# Varying a nanobody against a bacterial response regulator

The target was a response regulator from Gammaproteobacteria, possibly a single domain of it: MATLLLADDDAIVRYALALLLRSNGYHVLEAPSNDAALALVKENPDAIITDVNMPGMTALEILEELKKTNPDIGIIALSGGAMHQRPGLAESFAETGAANRVLQKPIRNEVLLQEVEAVLSGD

The starting nanobody, numbered sequentially like the target, was: QVQLVETGGGLVQPGGSLRLSCTASGFTFSDYDMTWYRQAPGKQRELVAVILGDGSSANYTDSVRGRFTISRDNTKNMVYLQMNSLKPEDTAVYYCNVLDGPSWGQGTQVTVSS

Modelled complex:
């Protein structure tokens, strides 16, 4: 049973995503903040799903700190619409390796599950 | 071209009930979790309830838990909010949306007053 770290500061959004993932057979560690996410990523979850627009750090800072803490772990970044409104930003994160995958909110459930499976299979 | 149309609001006495409806179009409805939000005068919009895309599970903010029930009908592209035991504090404009969606309807006014 794979363990996923889910980081999002919106309690309702985090609950909905955790419910989806748990309903699909995953163990989910929930982080309500960047600090919690950085602490929990040290527990070596199998993959990380993180909102990059949480207070206190920029999207690039969060992704860099997560990769610095656990260099080999797969990261799925969740981003609000600003990423698609700024051409090249999502591609830049993927090309630099800051995140394995970048998904735009609102999240399609089937797409999220597919991306989780893809990231886990690359272990 | 996402469209969200909320109906069913009105004036009701404390302790009363209302059922809100939301018709959604312009996207593949069952792929997305749906939400109800509310906004009272002078307040920020707050999340009230969420239901998973397939309708299998739901959650609520603490202030409405046990009184409100969210549900959906994926064959009609509709989401509902059954509101029971209404309180003056529930007075607000109610909106439905895709979870984290950028598009908003006009909302429907709920007023709880004696």
């Amino acid at each position: 049973m794979a363990t996923l770290l889910l980081a999002d500061d919106d309690a309702i959004v985090r609950y909905a995503l955790a419910l989806l993932l748990r309903s699909n057979g995953y163990h989910v560690l929930e982080a309500p903040s960047n600090d919690a996410a950085l602490a929990l990523v040290k527990e070596n979850p199998d993959a990380i799903i993180t909102d990059v627009n949480m207070p206190g750090m920029t999207a690039l800072e969060i992704l860099e700190e997560l990769k610095k803490t656990n260099p080999d772990i797969g990261i799925i970044a969740l981003s609000g619409g600003a990423m698609h409104q700024r051409p090249g930003l999502a591609e830049s994160f993927a090309e630099t390796g800051a995140a394995n995958r970048v998904l735009q909110k609102p999240i399609r459930n089937e797409v999220l599950l597919q991306e989780v499976e893809a990231v886990l299979s690359g272990d | 071209q996402v469209q969200l149309v909320e109906t069913g609001g009105g004036l009701v006495q404390p302790g009363g009930s209302l059922r809100l409806s939301c018709t959604a179009s312009g996207f593949t409805f069952s792929d997305y979790d749906m939400t109800w939000y509310r906004q009272a005068p002078g307040k920020q919009r707050e999340l009230v309830a969420v239901i998973l895309g397939d309708g299998s599970s739901a959650n609520y903010t603490d202030s409405v838990r046990g009184r409100f029930t969210i549900s959906r009908d994926n064959t009609k592209n509709m989401v509902y909010l059954q509101m029971n035991s209404l309180k003056p504090e529930d007075t607000a404009v109610y909106y439905c949306n895709v979870l984290d969606g950028p598009s908003w309807g006009q909302g429907t006014q709920v007023t709880v007053s004696s």

All structures and binding outcomes here were computed, and none was measured.

## 1. N59R

N59R was expected to weaken the complex, so the starting design remained the parent. Asn59, in the binder's CDR2, had rested against target Tyr15. The longer, charged arginine gave no reliable binding pose, leaving the cause unclear.

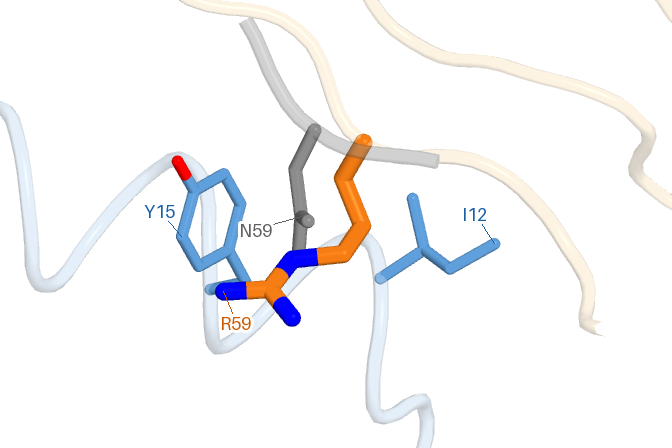
N59R beside target Ile12 and Tyr15, with the old side chain gray, the new one orange and target residues blue. Throughout, dashed lines are the polar contacts of just the one model drawn; the description keeps to bonds found in a majority of the models.

## 2. Y32F, M34V, G101E

Incorporating Y32F, M34V and G101E sharply reduced predicted affinity, and they were dropped. Binder Tyr32, in CDR1, had lain against the target's Pro106–Ile107–Arg108 loop, while Met34 had no consistent contact and Gly101, in CDR3, only grazed that loop. The model could not place this variant with confidence.

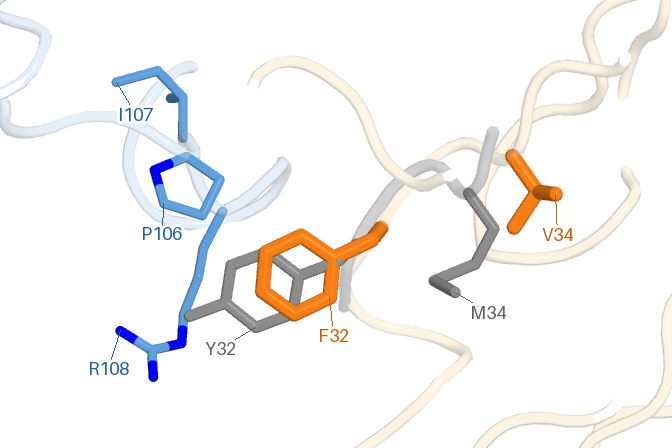
Y32F and M34V with target Pro106, Ile107 and Arg108.

## 3. D31L, Y32I, L52F, G53S

Predicted affinity for the D31L, Y32I, L52F and G53S variant fell steeply, and the parent stayed. Binder Asp31 had formed a salt bridge with target Arg108, which leucine cannot do. The other mutations removed the ring at 32 and added bulk near target Leu19 and Asn109. Without a dependable pose, none could be singled out.

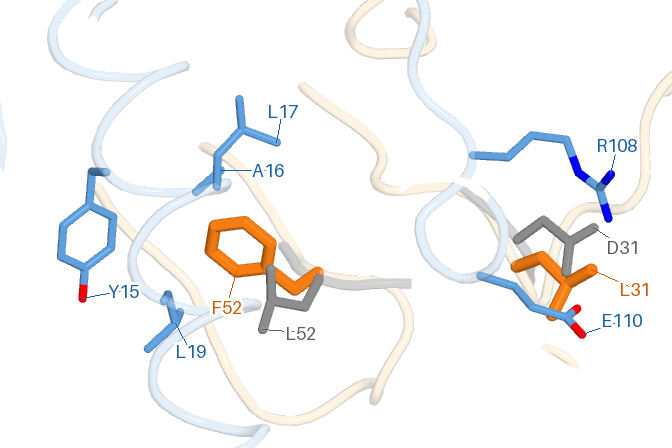
D31L and L52F, overlaid on the parent's pose, with target Tyr15, Ala16, Leu19 and Arg108.

## 4. Y32F, L99G, G101E

Once Y32F, L99G and G101E were introduced, the nanobody became a much weaker predicted binder, and the variant was discarded. Glycine removed the CDR3 side chain that had touched target Val13. No clear binding mode emerged, and the two mutations shared with variant 2 were still untested alone.

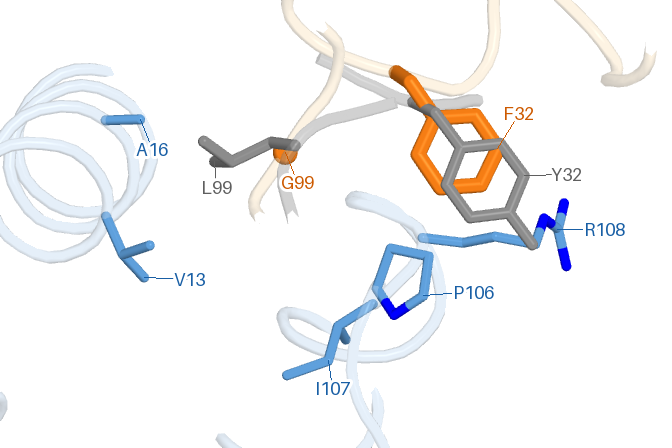
Y32F and L99G with target Val13, Ala16 and Pro106 to Arg108.

## 5. Y32I, A58L, P102L

Per the model, binding after Y32I, A58L and P102L moved far below the parent's, so none was kept. Binder Ala58 and Pro102 had only brushed target Tyr15 and Pro106, respectively. Branched isoleucine may have covered the target's loop less well than a flat ring, but the pose was too uncertain to tell.

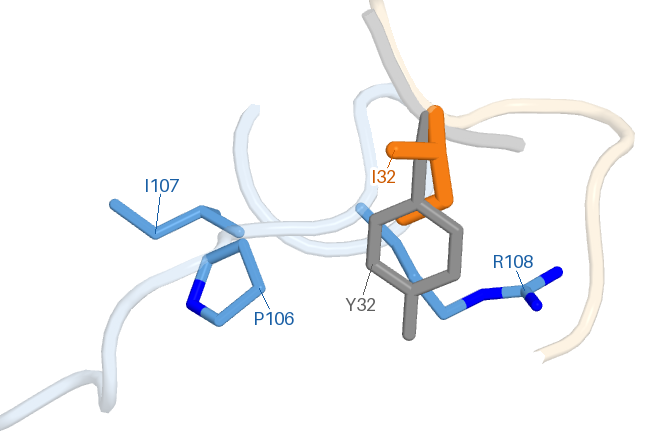
Y32I with target Pro106, Ile107 and Arg108.

## 6. D31L, V50Y, N59Y, G101Y

Together, D31L, V50Y, N59Y and G101Y were expected to weaken the complex greatly, and they were set aside. The binder again gave up its acidic partner for target Arg108. It also gained large rings, including one where Val50 had met target Ile12. Crowding was plausible, though no trustworthy pose showed it.

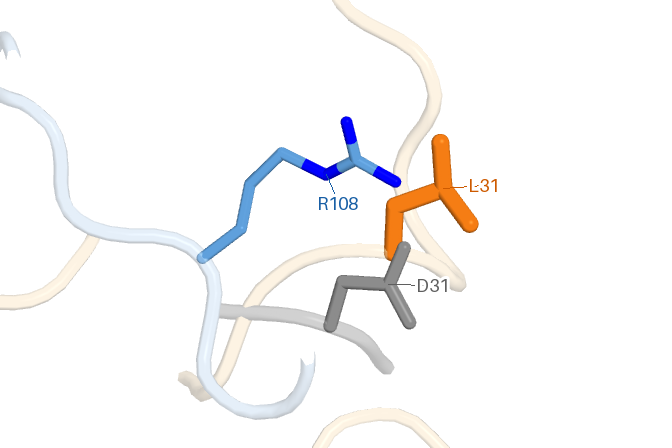
D31L with target Arg108.

## 7. Y32F, D33S, N59L, G101E

Incorporating Y32F, D33S, N59L and G101E boosted predicted affinity, making this variant the parent. Binder Phe32 still covered target Pro106 to Arg108 without a hydroxyl, and Ser33 preserved the hydrogen bond to target Asn109. Leu59 met target Leu19 instead of Tyr15, a natural hydrophobic pairing, while Glu101 made no lasting contact.

Elsewhere, the binder's Gly53 backbone gained a hydrogen bond to target Asn109, Leu99 reached target Ile12, and Asp31 no longer sat near the like-charged target Glu110. Since Y32F and G101E had also appeared in variants 2 and 4, D33S or N59L may have mattered, but neither was isolated.

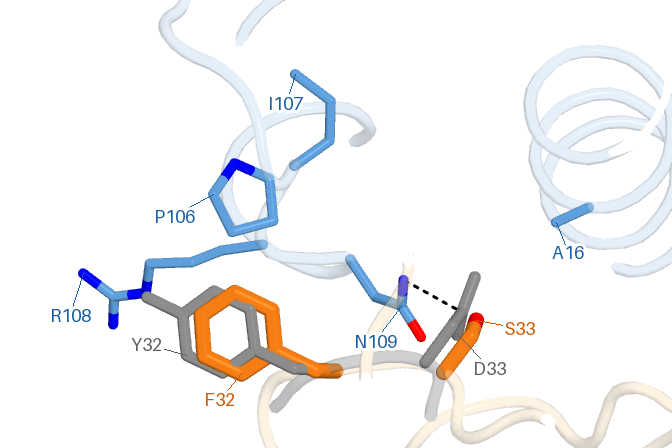
Y32F and D33S with target Ala16 and Pro106 to Asn109.

## 8. S33Q, L59I, V98Y, L99W

Predicted affinity for the S33Q, L59I, V98Y and L99W variant dropped heavily, and it was abandoned. Glutamine lengthened the binder's small partner for target Asn109, and tryptophan replaced a leucine nestled against target Ile12 and Ala16. The added bulk may not have fitted, though no convincing pose was found.

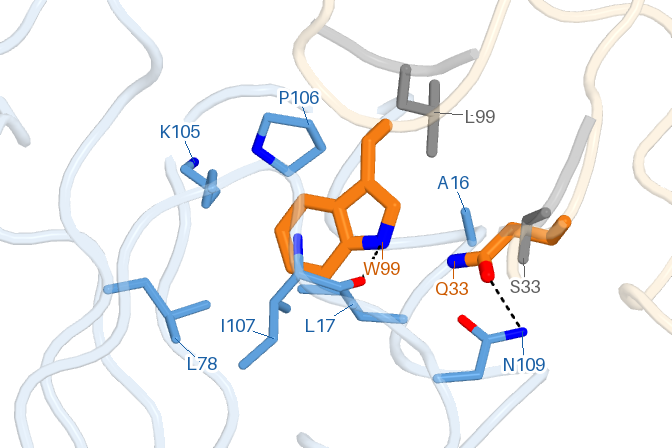
L99W and S33Q with target Ala16, Leu17, Leu78, Lys105 to Ile107 and Asn109.

## 9. A58T

Once A58T was introduced, the nanobody became a weaker predicted binder, so alanine stayed. Both side chains only skimmed target Leu19. The hydrogen bond from binder Gly53 to target Asn109 disappeared, though whether that caused the decline was uncertain.

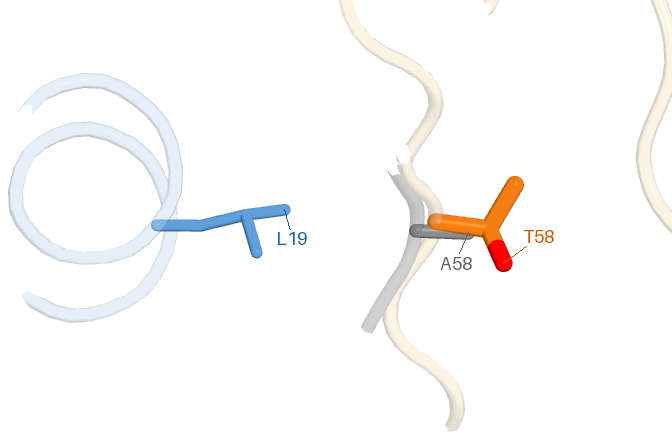
A58T with target Leu19.

## 10. V50I, L52M, L59F

Per the model, binding after V50I, L52M and L59F moved sharply downward, and the parent was retained. These CDR2 positions had lined a target helix, with Val50 against Ala16, Leu52 against Leu19 and Leu20, and Leu59 against Leu19. All stayed hydrophobic, yet the variant had no well-defined pose, suggesting that shape mattered too.

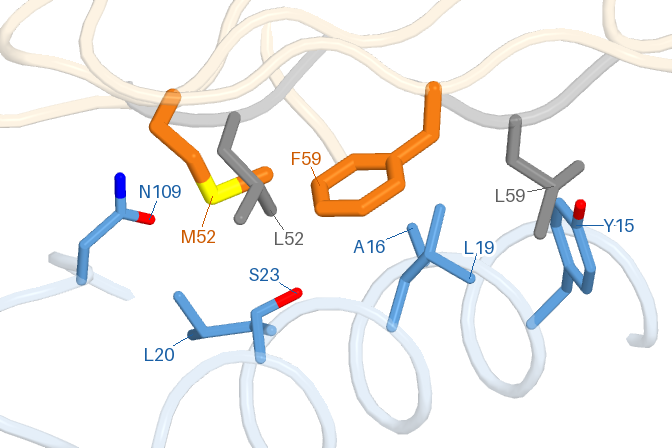
L52M and L59F with target Tyr15, Ala16, Leu19, Leu20, Ser23 and Asn109.

## 11. D31E

D31E was expected to strengthen the complex and was carried forward. Like aspartate, binder Glu31 leaned on target Arg108, formed a salt bridge with it, and shared a backbone hydrogen bond with target Asn109. The extra methylene may have eased the geometry, but the unchanged contacts did not explain the gain.

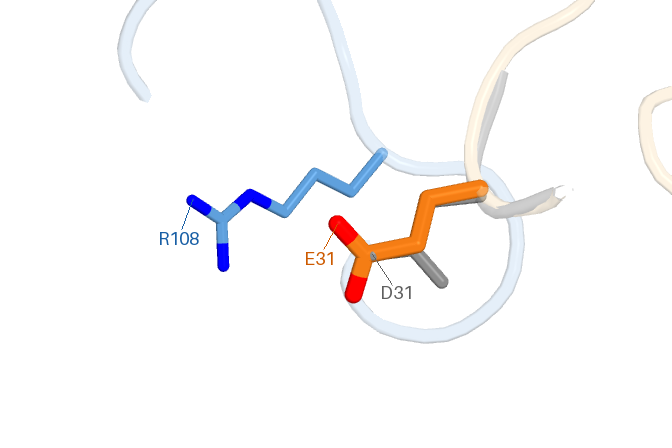
D31E with target Arg108.

## 12. L59R

Incorporating L59R reduced predicted affinity, so the parent kept leucine. Binder Arg59 retained the contact with target Leu19 and added Tyr15, which binder Leu47 also reached. However, its charge lay near target Arg22 with no salt bridge to compensate, which may have outweighed the extra packing.

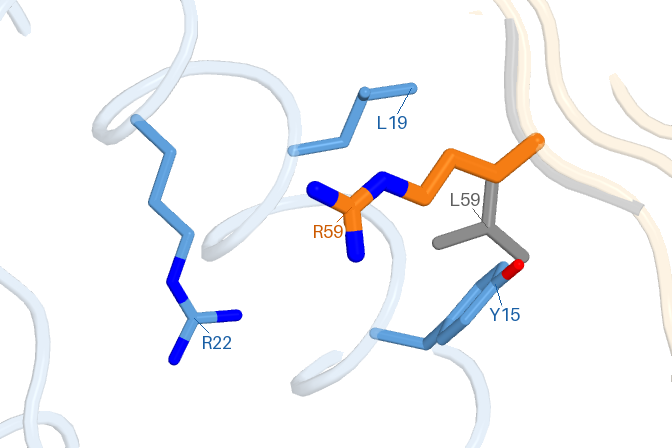
L59R with target Tyr15, Leu19 and Arg22.

## 13. L99G

Predicted affinity for the L99G variant stayed about the same, and it was not adopted. Glycine gave up most of leucine's contact with target Ile12, Val13 and Ala16. In exchange, binder Thr35 and framework Arg45 reached target Ile12, and Arg45 formed a salt bridge with target Asp10, which binder Asp100 no longer approached. These changes apparently balanced out.

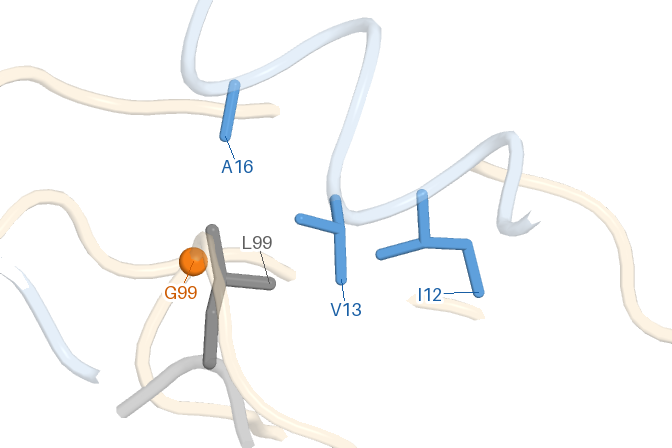
L99G with target Ile12, Val13 and Ala16.

## 14. A58T

Once A58T was introduced into the Glu31 parent, the nanobody again became a weaker predicted binder, and the mutation was dropped. Threonine, like alanine, scarcely reached target Leu19. No hydrogen bond was lost this time, so the contacts left the repeated penalty unexplained.

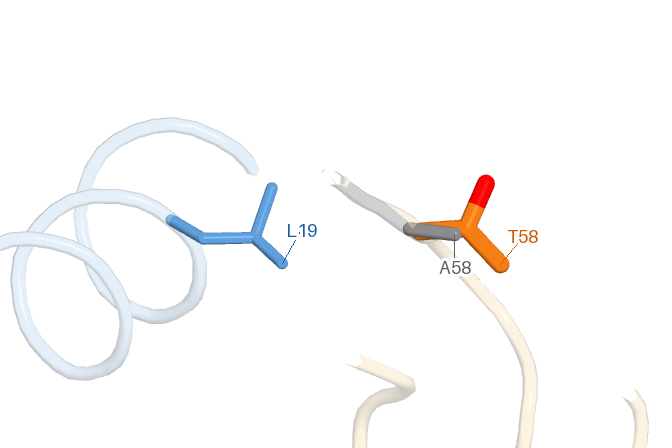
A58T with target Leu19.

## 15. F32K, L59I, V98I

Per the model, binding after F32K, L59I and V98I moved far downward, leaving the parent in place. Lysine replaced the binder's ring with a positive charge beside target Arg108, a likely repulsion. The isoleucines reshaped side chains near target Leu19 and Pro106, and with no secure pose their effects could not be separated.

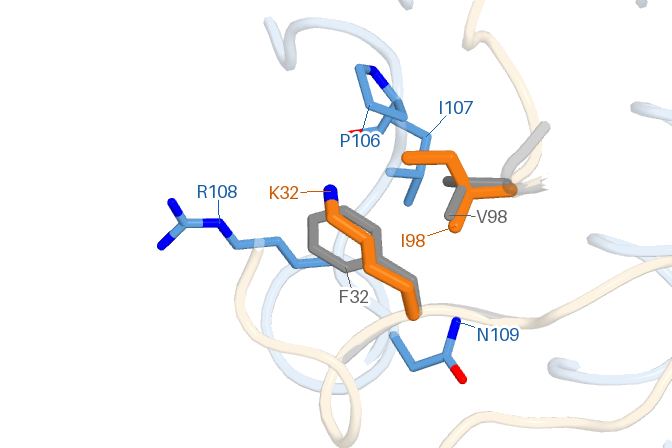
F32K and V98I, overlaid on the parent's pose, with target Pro106 to Asn109.

## 16. V98L, L99V, D100T

Together, V98L, L99V and D100T were expected to weaken the complex, and they were not retained. Binder Thr100 shed the charge near target Asp10, touched target Val13, Lys105 and Pro106, and hydrogen-bonded to the Ile107 backbone. Binder Leu47 and Val50 also gained contacts.

However, Leu98 had no stable contact, Val99 kept target Ala16 but lost Ile12 and Val13, and binder Gly53 lost its bond to target Asn109. Those losses may have outweighed the gains.

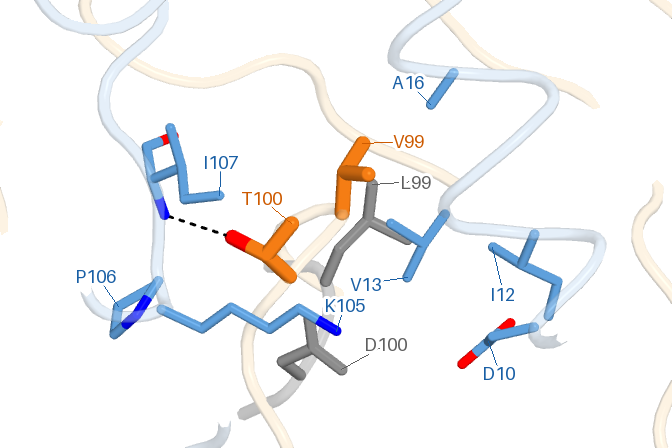
D100T and L99V with target Asp10, Ile12, Val13, Ala16 and Lys105 to Ile107.

## 17. L59R, L99G, P102G

Incorporating L59R, L99G and P102G boosted predicted affinity, and this variant became the parent. Binder Arg59 lay against target Tyr15 and Leu19 and still neighbored Arg22, but now it also hydrogen-bonded to Tyr15 and formed a salt bridge with target Glu30.

As in variant 13, Gly99 made only light contact, binder Thr35 and Arg45 reached target Ile12, and Arg45 paired with target Asp10. Binder Asp100 left both Asp10 and Lys105, while Gly102 made no persistent contact.

Neither L59R nor L99G had helped alone. A smaller, more flexible CDR3 may have let the binder settle where arginine could reach its acidic partner, although P102G was never tested separately.

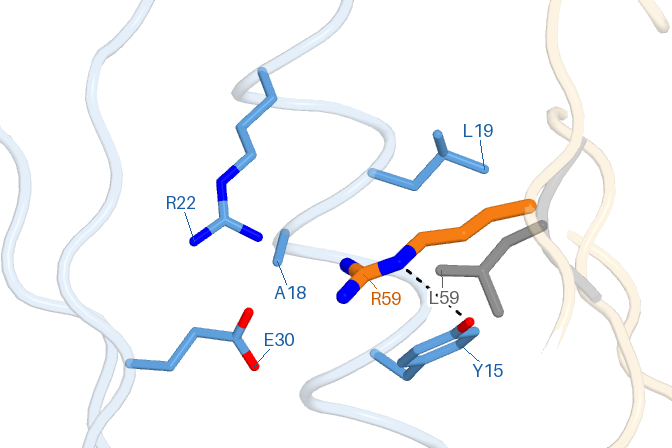
L59R with target Tyr15, Ala18, Leu19, Arg22 and Glu30.

## 18. E31R, S57D, R59F, N97H

Predicted affinity for the E31R, S57D, R59F and N97H variant fell drastically, and it was rejected. Arginine at 31 would face the like-charged target Arg108, and phenylalanine at 59 could not pair with target Glu30. Binder Ser57 and Asn97 had made only glancing contacts. Losing two salt bridges was a plausible cause, but the pose was unresolved.

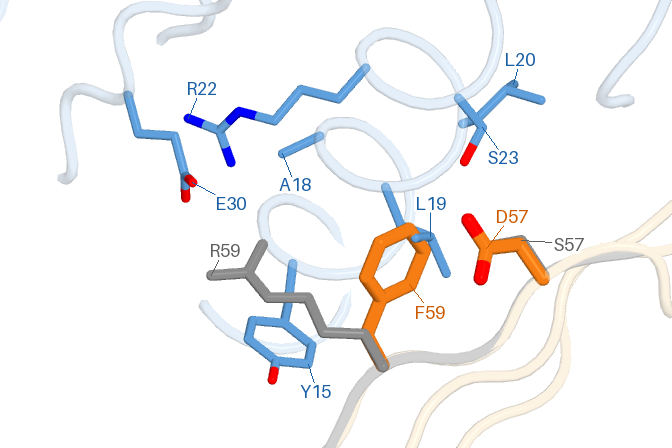
R59F and S57D, overlaid on the parent's pose, with target Tyr15, Leu19, Arg22, Ser23 and Glu30.

## 19. E31D

Once E31D was introduced, the nanobody was predicted to bind about as tightly as before, so glutamate stayed. Aspartate kept the same contacts with target Arg108 and Asn109. The advantage seen in variant 11 thus appeared to depend on the surrounding sequence.

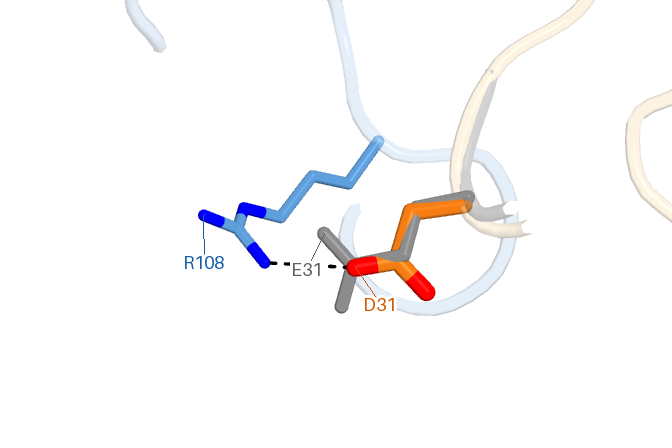
E31D with target Arg108.

## What the predictions favored

Variant 17 was the best overall, carrying D31E, Y32F, D33S, N59R, L99G, G101E and P102G. It was predicted to bind far better than the starting design, with a moderately confident interface.

Its sequence was: QVQLVETGGGLVQPGGSLRLSCTASGFTFSEFSMTWYRQAPGKQRELVAVILGDGSSARYTDSVRGRFTISRDNTKNMVYLQMNSLKPEDTAVYYCNVGDEGSWGQGTQVTVSS

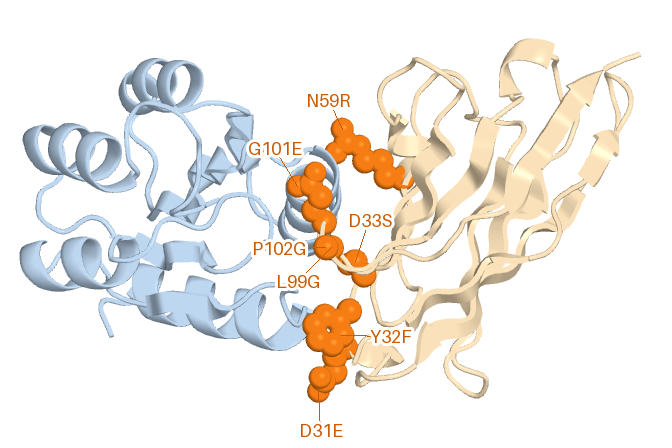
The final complex, with the target pale blue, the binder pale orange and side chains that differ from the start as orange spheres.

At the target's Pro106–Arg108 loop, the predictions favored an acid at binder position 31 and an aromatic ring at 32. Beside them, a small polar side chain at 33 and the backbones of 31 and 53 hydrogen-bonded to target Asn109.

Along the target helix bearing Ile12, Tyr15, Ala16, Leu19 and Leu20, they favored the aliphatic binder residues Leu47, Val50 and Leu52, with Thr35 and Tyr37 helping to cover Ile12. Binder Arg45 and Arg59 added salt bridges to target Asp10 and Glu30, but Arg59 was favored only alongside glycines at 99 and 102.

The predictions argued against threonine at 58 and, less directly because the mutations came in groups, against losing the acid at 31 or the ring at 32, placing positive charge near target Arg108, or adding large rings to CDR2 and CDR3.